# Side-chain changes in a nanobody directed at an Acb2/Tad1 hairpin domain protein

The target is a bacterial Acb2/Tad1 hairpin domain-containing protein: MSKLSAEQEADLDHAYGYHAPSPDQIERYAAINAAAKNFERVVLEQCPSSADRSAAQRQIRDARMTANRSIALHK

The starting binder is a nanobody (VHH), numbered sequentially rather than by an antibody scheme: QWQLVESGGGLVQAGGSLRLSCTASGFTYIIDIMGWYRQTAGNEREWVAFIYKDGTIYYADSVKGRFTISRDNAKNTVYLQMNSLKPEDTAVYYCATLDVSRGYSFSWGQGTPVTVSS

Backbone model:
Amino acid sequence: MSKLSAEQEADLDHAYGYHAPSPDQIERYAAINAAAKNFERVVLEQCPSSADRSAAQRQIRDARMTANRSIALHK
Amino acid sequence: QWQLVESGGGLVQAGGSLRLSCTASGFTYIIDIMGWYRQTAGNEREWVAFIYKDGTIYYADSVKGRFTISRDNAKNTVYLQMNSLKPEDTAVYYCATLDVSRGYSFSWGQGTPVTVSS
Repeated sequence: MSKLSAEQEADLDHAYGYHAPSPDQIERYAAINAAAKNFERVVLEQCPSSADRSAAQRQIRDARMTANRSIALHK
Repeated sequence: QWQLVESGGGLVQAGGSLRLSCTASGFTYIIDIMGWYRQTAGNEREWVAFIYKDGTIYYADSVKGRFTISRDNAKNTVYLQMNSLKPEDTAVYYCATLDVSRGYSFSWGQGTPVTVSS
């Protein structure tokens, strides 16, 4: 079985480690969260209740998490 | 259900001091980051100070040396000691929490007004 390289192991440690945010990153998280909340609000106001609306809400929440992770993991 | 409750705001003369506090109730864990924002009329909210559960602290340049943030992790309570207050410090002060480990979630308090008269 192949072992991971030192670089691959370091990449994993980085990706799964805790990254305490700077104040600049906190402001970026706040902006992403506010935008996602507003988008979900519009979906709830404009879309009829349906499986598609529920899926849209989940997708907005997933996008928020992914966007914030890109900020958190950026060196 | 969780809540953030601020207290300690009011009217004070320039050069005076106030101590704000905020308790986060309904949480079953120690919050990663607690902090303070402020907002003046017609302007966007701006951060003032953050304190992390490991004790790391950041201040906005405009308050360094005059304000001191502290926290009590067991109570999820954050404090802001505001000294040498200036009329420019007049704002509504908001407590905030951020949990990076719990999906980057934010919680905001209702705000406590601070007025610094000349």

The site comprises a target loop around Y18 and P21 and two helical stretches, P23 to N33 and R64 to A72. The binder's CDR1, CDR2 and framework meet the loop and first stretch, while CDR3 spans all three parts. All structures and binding outcomes here are computed predictions, not experimental measurements. Each design modifies the working design, the best so far.

(1) With V100P and Y104L, predicted binding is weaker than at the start. P100 keeps target P21 but loses Y18. L104 retains target Y29 and N68 but gives up M65, A72 and a backbone hydrogen bond to R64. A new bond from binder D32 to target Y18 apparently does not compensate.

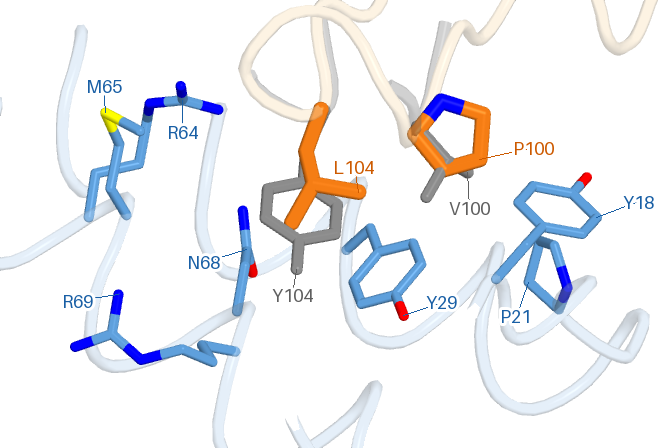
V100P and Y104L near target Y18, P21, Y29 and N68, with old side chains gray, new ones orange and target residues blue. In every panel, a dashed line is a polar contact in that particular model; the description keeps to bonds found in a majority of the models.

(2) L98I with Y104L is disfavored by the calculation. Either residue at 98 rests against target I26. L104 again loses target M65 and A72, this time with the backbone bond to N33, suggesting that leucine cannot fill the ring's space.

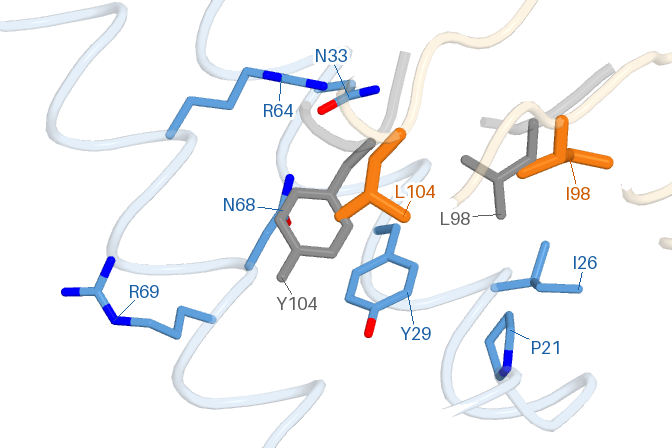
L98I and Y104L near target I26, Y29, N33 and N68.

(3) Y52W is expected to reduce affinity. In CDR2, Y52 lies against target P21 and hydrogen-bonds to its backbone. Tryptophan may be too bulky here, but the variant cannot be placed reliably, so its contacts are unknown.

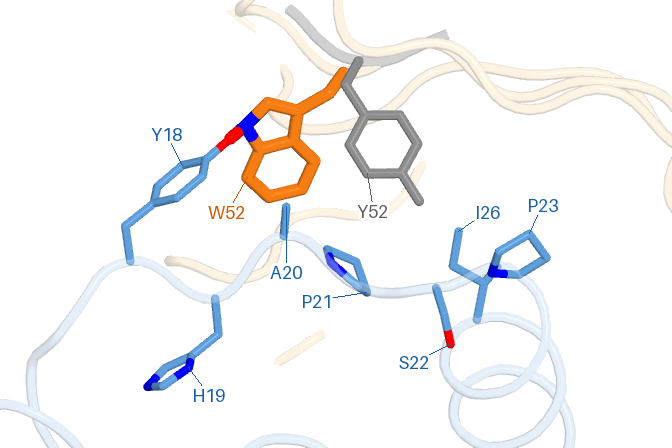
Y52W beside target A20, P21 and P23.

(4) Y52F leaves predicted binding about the same, and Y52 stays. Phenylalanine loses the hydrogen bond but contacts target A20 and P21, with some gains elsewhere. The ring seems to matter more than its hydroxyl.

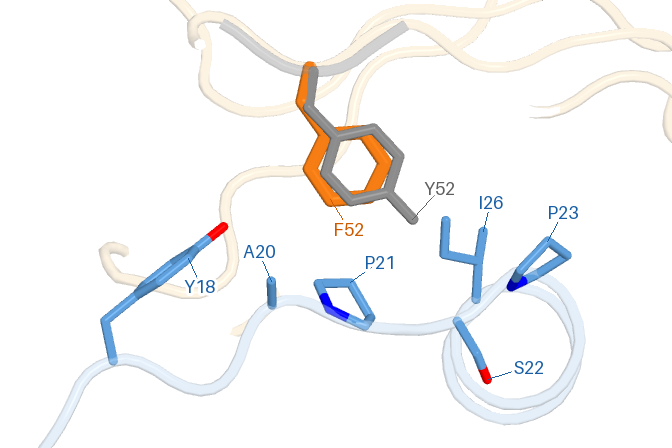
Y52F beside target A20 and P21.

(5) G103V and S105D, both in CDR3, are favored by the calculation and enter the working design. V103 keeps glycine's backbone bond to target R64, adds one to N68 and contacts M65. D105, like serine, only grazes target N33 and R64. Binder D32 and R102 gain bonds to target Y18 and R64, respectively, while binder Y104 releases target R64 and M65. Nonpolar packing at 103 plausibly helps, though the changes are not separated here.

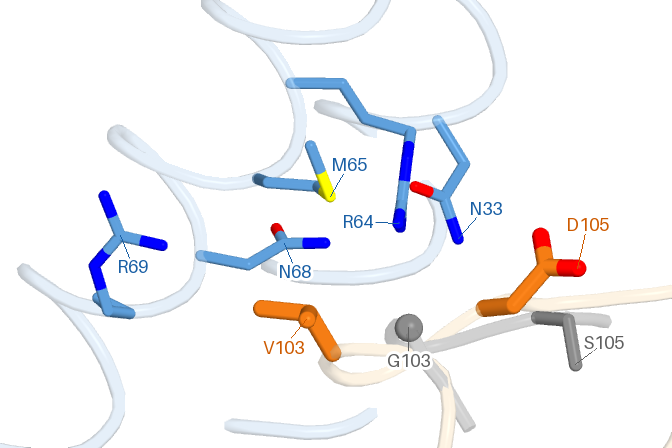
G103V and S105D near target N33, R64, M65 and N68.

(6) Y52T makes predicted binding much weaker. Threonine has no lasting target contact, so both the packing and the bond at target P21 disappear, probably because it is too short. Binder D32 also loses target Y18.

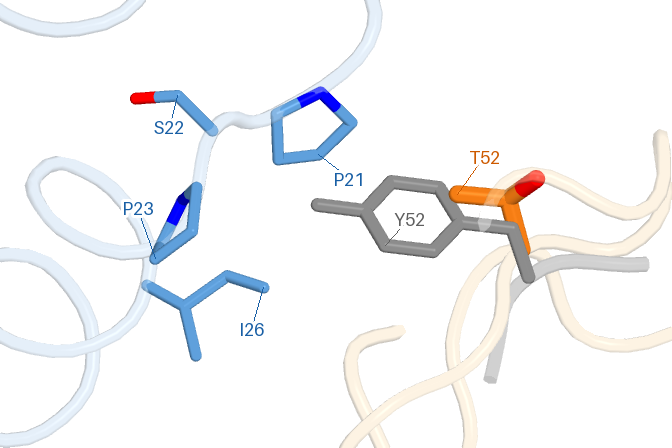
Y52T near target P21 and P23.

(7) Y52A and D105Y together are expected to reduce affinity. Alanine loses target P21 and only brushes Y18 and A20, and binder D32, V100 and Y104 also lose contacts with that loop. Y105 settles against target N33 and R64, which may partly offset the missing ring.

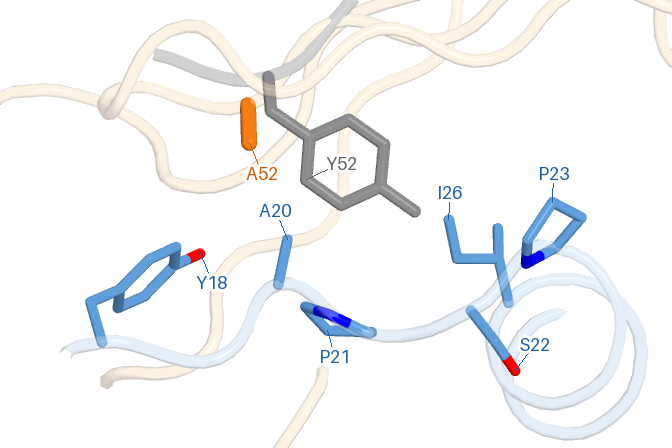
Y52A near target Y18, A20 and P21.

(8) I33V, in CDR1, is expected to enhance affinity and is carried forward. The side chain's contact shifts from target P21 to I26. One fewer carbon may ease the fit on this nonpolar patch, although the exchange alone does not explain the gain.

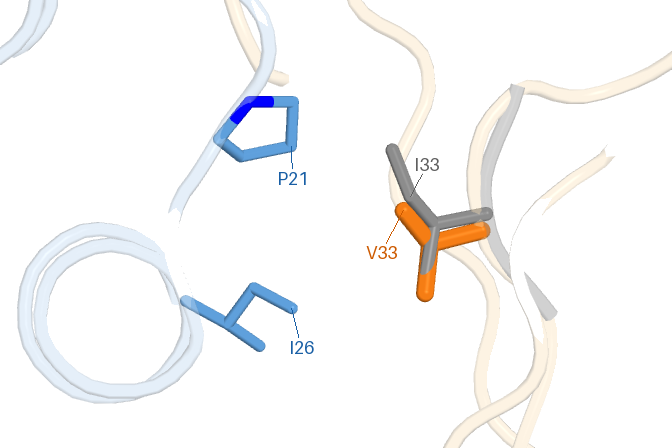
I33V beside target P21 and I26.

(9) V103I with F106Y is strongly disfavored by the calculation. I103 reproduces valine's contacts, and Y106 keeps phenylalanine's packing against target I26, A30 and N33 while adding a backbone bond to N33. These contacts do not account for the decline.

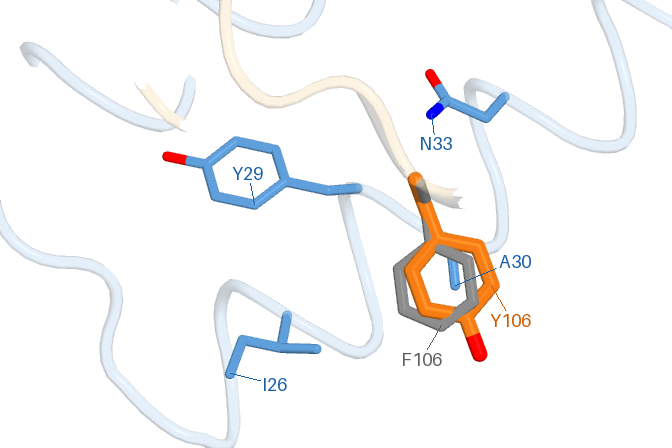
F106Y near target I26, A30 and N33.

(10) With V103D, predicted binding is weaker. The backbone bonds to target R64 and N68 persist, as does contact with M65. Holding a carboxylate against methionine is probably costly, despite the nearby arginines.

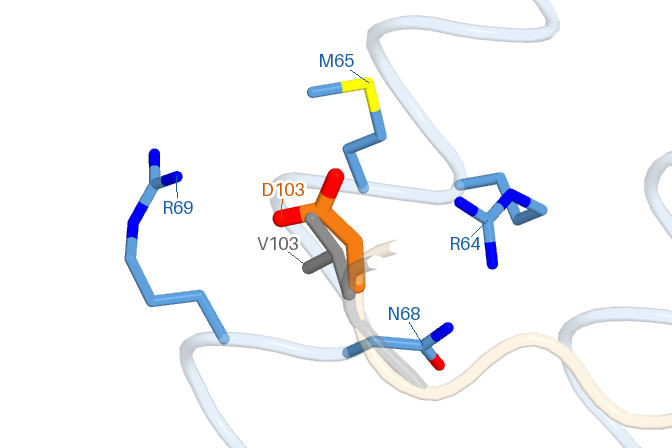
V103D among target R64, M65, N68 and R69.

(11) D32M and V33W are expected to reduce affinity sharply, and no dependable complex emerges. Methionine cannot reproduce aspartate's hydrogen bond to target Y18, and tryptophan may crowd target I26 where valine fits. Either could be responsible.

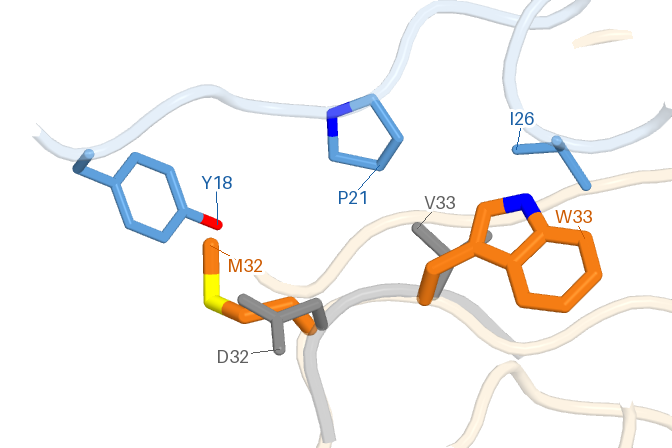
D32M and V33W laid onto the earlier design's pose, near target Y18, P21 and I26.

(12) The calculation strongly disfavors V103D with D105S. Position 103 keeps its backbone bond to target R64 but loses N68 and M65, and binder D32 and R102 lose their hydrogen bonds. The drop exceeds that for V103D alone, suggesting that D105 is useful, perhaps through its charge near target R64, although both residues at 105 make only slight contact.

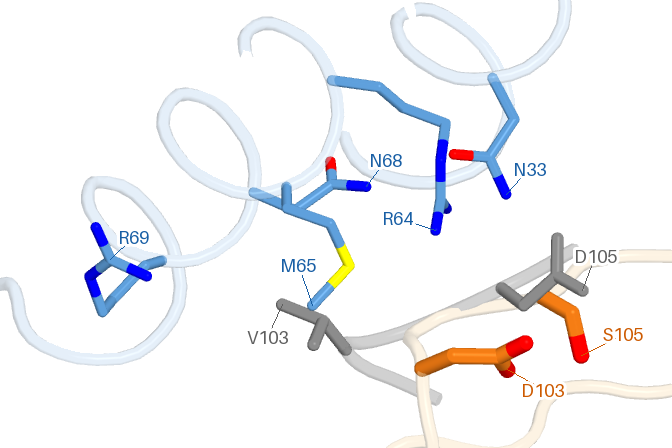
V103D and D105S near target N33, R64, M65 and N68.

(13) V103Q gives weaker predicted binding. Glutamine preserves valine's contacts, but binder Y104 loses its backbone bond to target N33. As with aspartate, a polar group appears poorly suited to target M65.

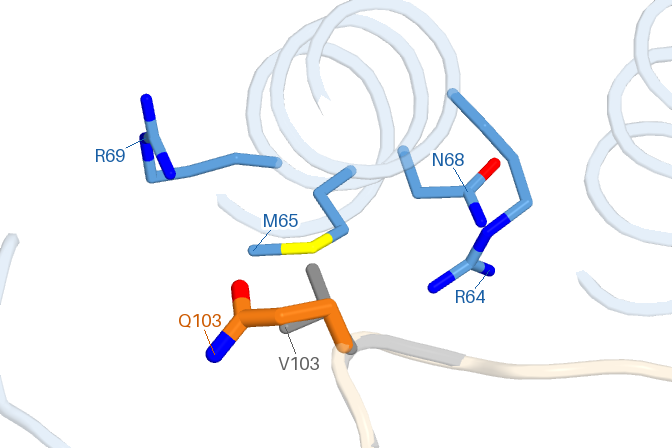
V103Q beside target R64, M65 and N68.

(14) R102W with V103Y is expected to reduce affinity greatly. The replaced residues both bond to target R64 through their backbones. Two large rings may disrupt this part of CDR3, but the modelled arrangement is too uncertain to tell.

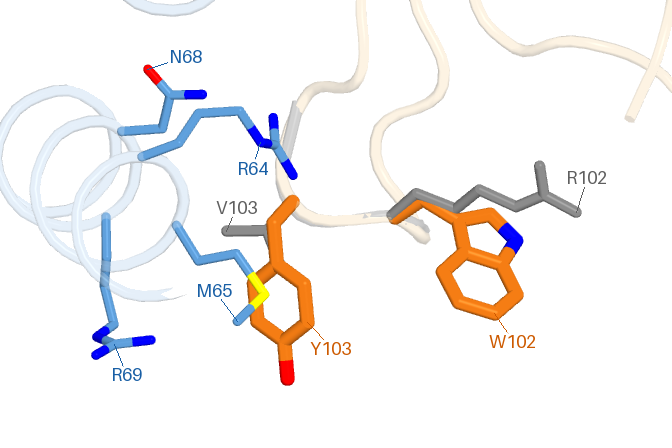
R102W and V103Y near target R64, M65, N68 and R69.

(15) F50M is roughly neutral in the calculation and is not retained. Methionine keeps this CDR2 position against target I26 and adds P23, so a flexible nonpolar chain apparently serves as well as the ring.

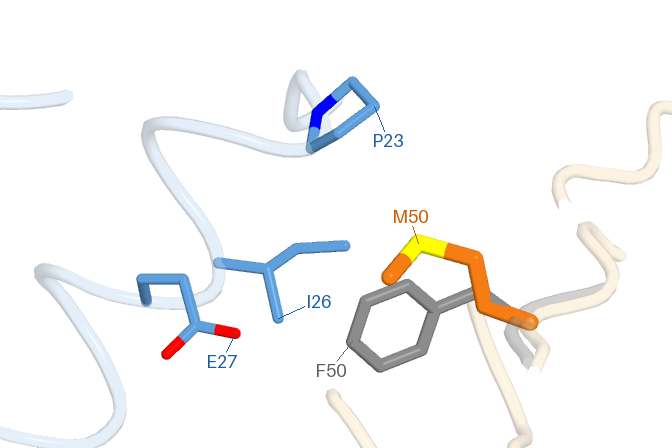
F50M beside target P23 and I26.

(16) With V103M and F106S, predicted binding is stronger, and both join the working design. M103 keeps valine's contacts and extends to target R69. S106 gives up target I26 and A30 but hydrogen-bonds to N33, while binder Y104 trades target N68 for P21. Longer nonpolar reach at 103, a polar partner for the target asparagine, or both may contribute.

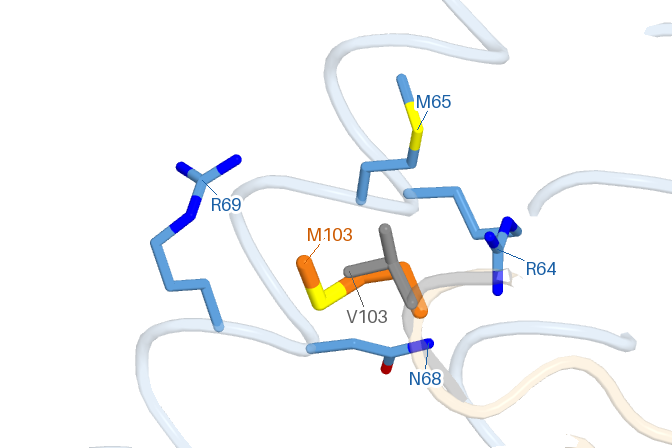
V103M among target R64, M65, N68 and R69.

(17) Y52F with Y104F makes predicted binding much weaker, leaving no trustworthy placement. The tyrosines bond to the target backbone at P21 and H19, respectively, and phenylalanine lacks the necessary hydroxyl. Since Y52F alone is neutral in an earlier background, the cause may be loss of the Y104 hydroxyl, or of both together.

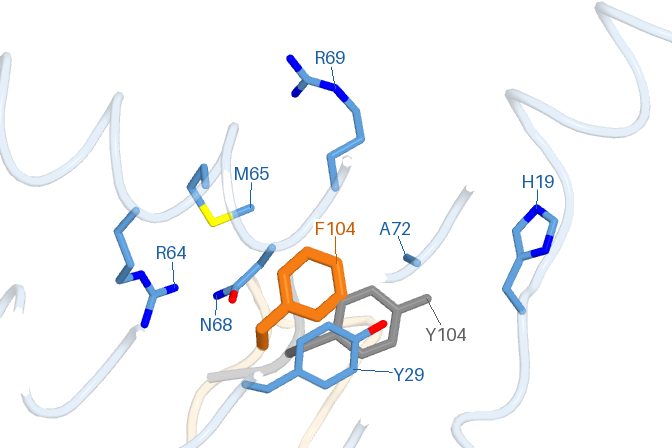
Y104F near target H19, Y29 and A72.

(18) D32Y and Y104L are heavily disfavored by the calculation. They remove the carboxylate that bonds to target Y18 and the ring that lies against target P21, Y29 and A72. The new contacts cannot be established, so neither change can be singled out.

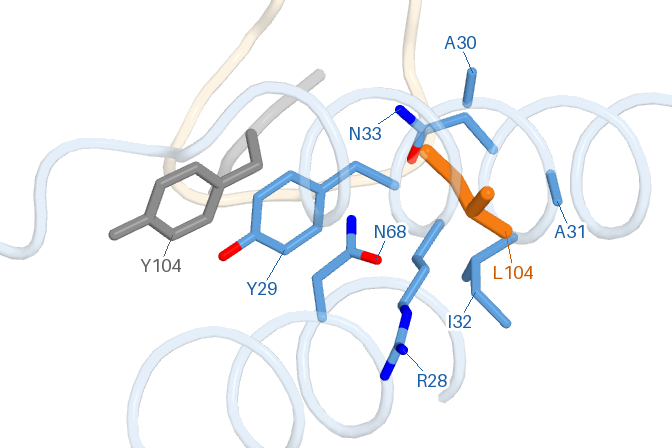
Y104L laid onto the earlier design's pose, near target Y29, N33 and N68.

(19) D32F with Y104I is expected to reduce affinity markedly, again without a reliable geometry. Neither new side chain can hydrogen-bond, so losing the links to target Y18 and H19, along with the tyrosine's packing, is a plausible cause.

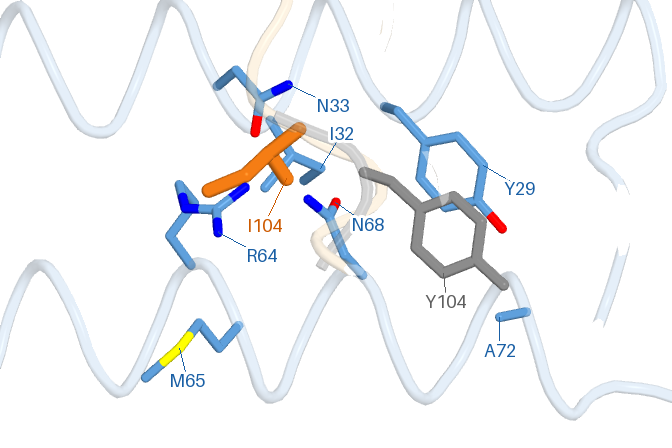
Y104I laid onto the earlier design's pose, near target Y29, N33 and A72.

The best overall is design 16, carrying I33V, G103M, S105D and F106S. Its predicted binding is much stronger than that of the start, and its interface is modelled with moderate confidence.

Its sequence is: QWQLVESGGGLVQAGGSLRLSCTASGFTYIIDVMGWYRQTAGNEREWVAFIYKDGTIYYADSVKGRFTISRDNAKNTVYLQMNSLKPEDTAVYYCATLDVSRMYDSSWGQGTPVTVSS

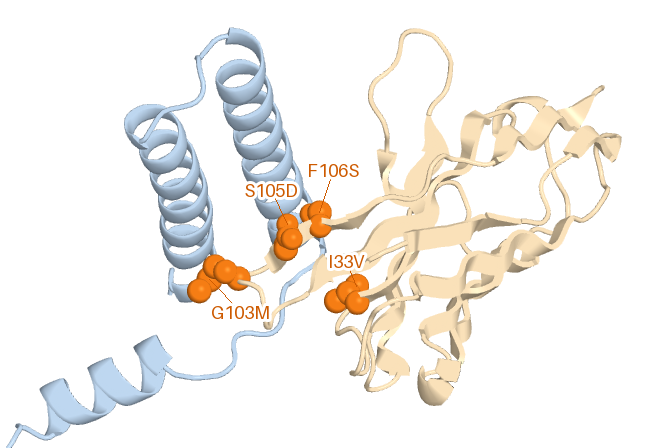
The final complex, with the target pale blue, the binder pale orange and side chains that differ from the start as orange spheres.

Along the target loop and first helical stretch, the predictions favor a six-membered ring at binder 52 against target P21, a compact valine at binder 33, and phenylalanine or methionine at binder 50 against target I26. Binder D32 bonds to target Y18, though it is never changed alone. Binder Y37 and W47 meet target E27, and binder Y58 meets target P23, but these positions are untested.

In CDR3, the predictions favor tyrosine at 104, bridging the target loop and helices, and a nonpolar residue at 103 against target M65, either valine or methionine paired with serine at 106. Aspartate suits 105, where it forms a salt bridge with target R64 in the final model. They disfavor tryptophan or short side chains at 52, aspartate or glutamine at 103, and every tested combination that replaces D32 or Y104, as well as the bulkier pairs V103I with F106Y and R102W with V103Y.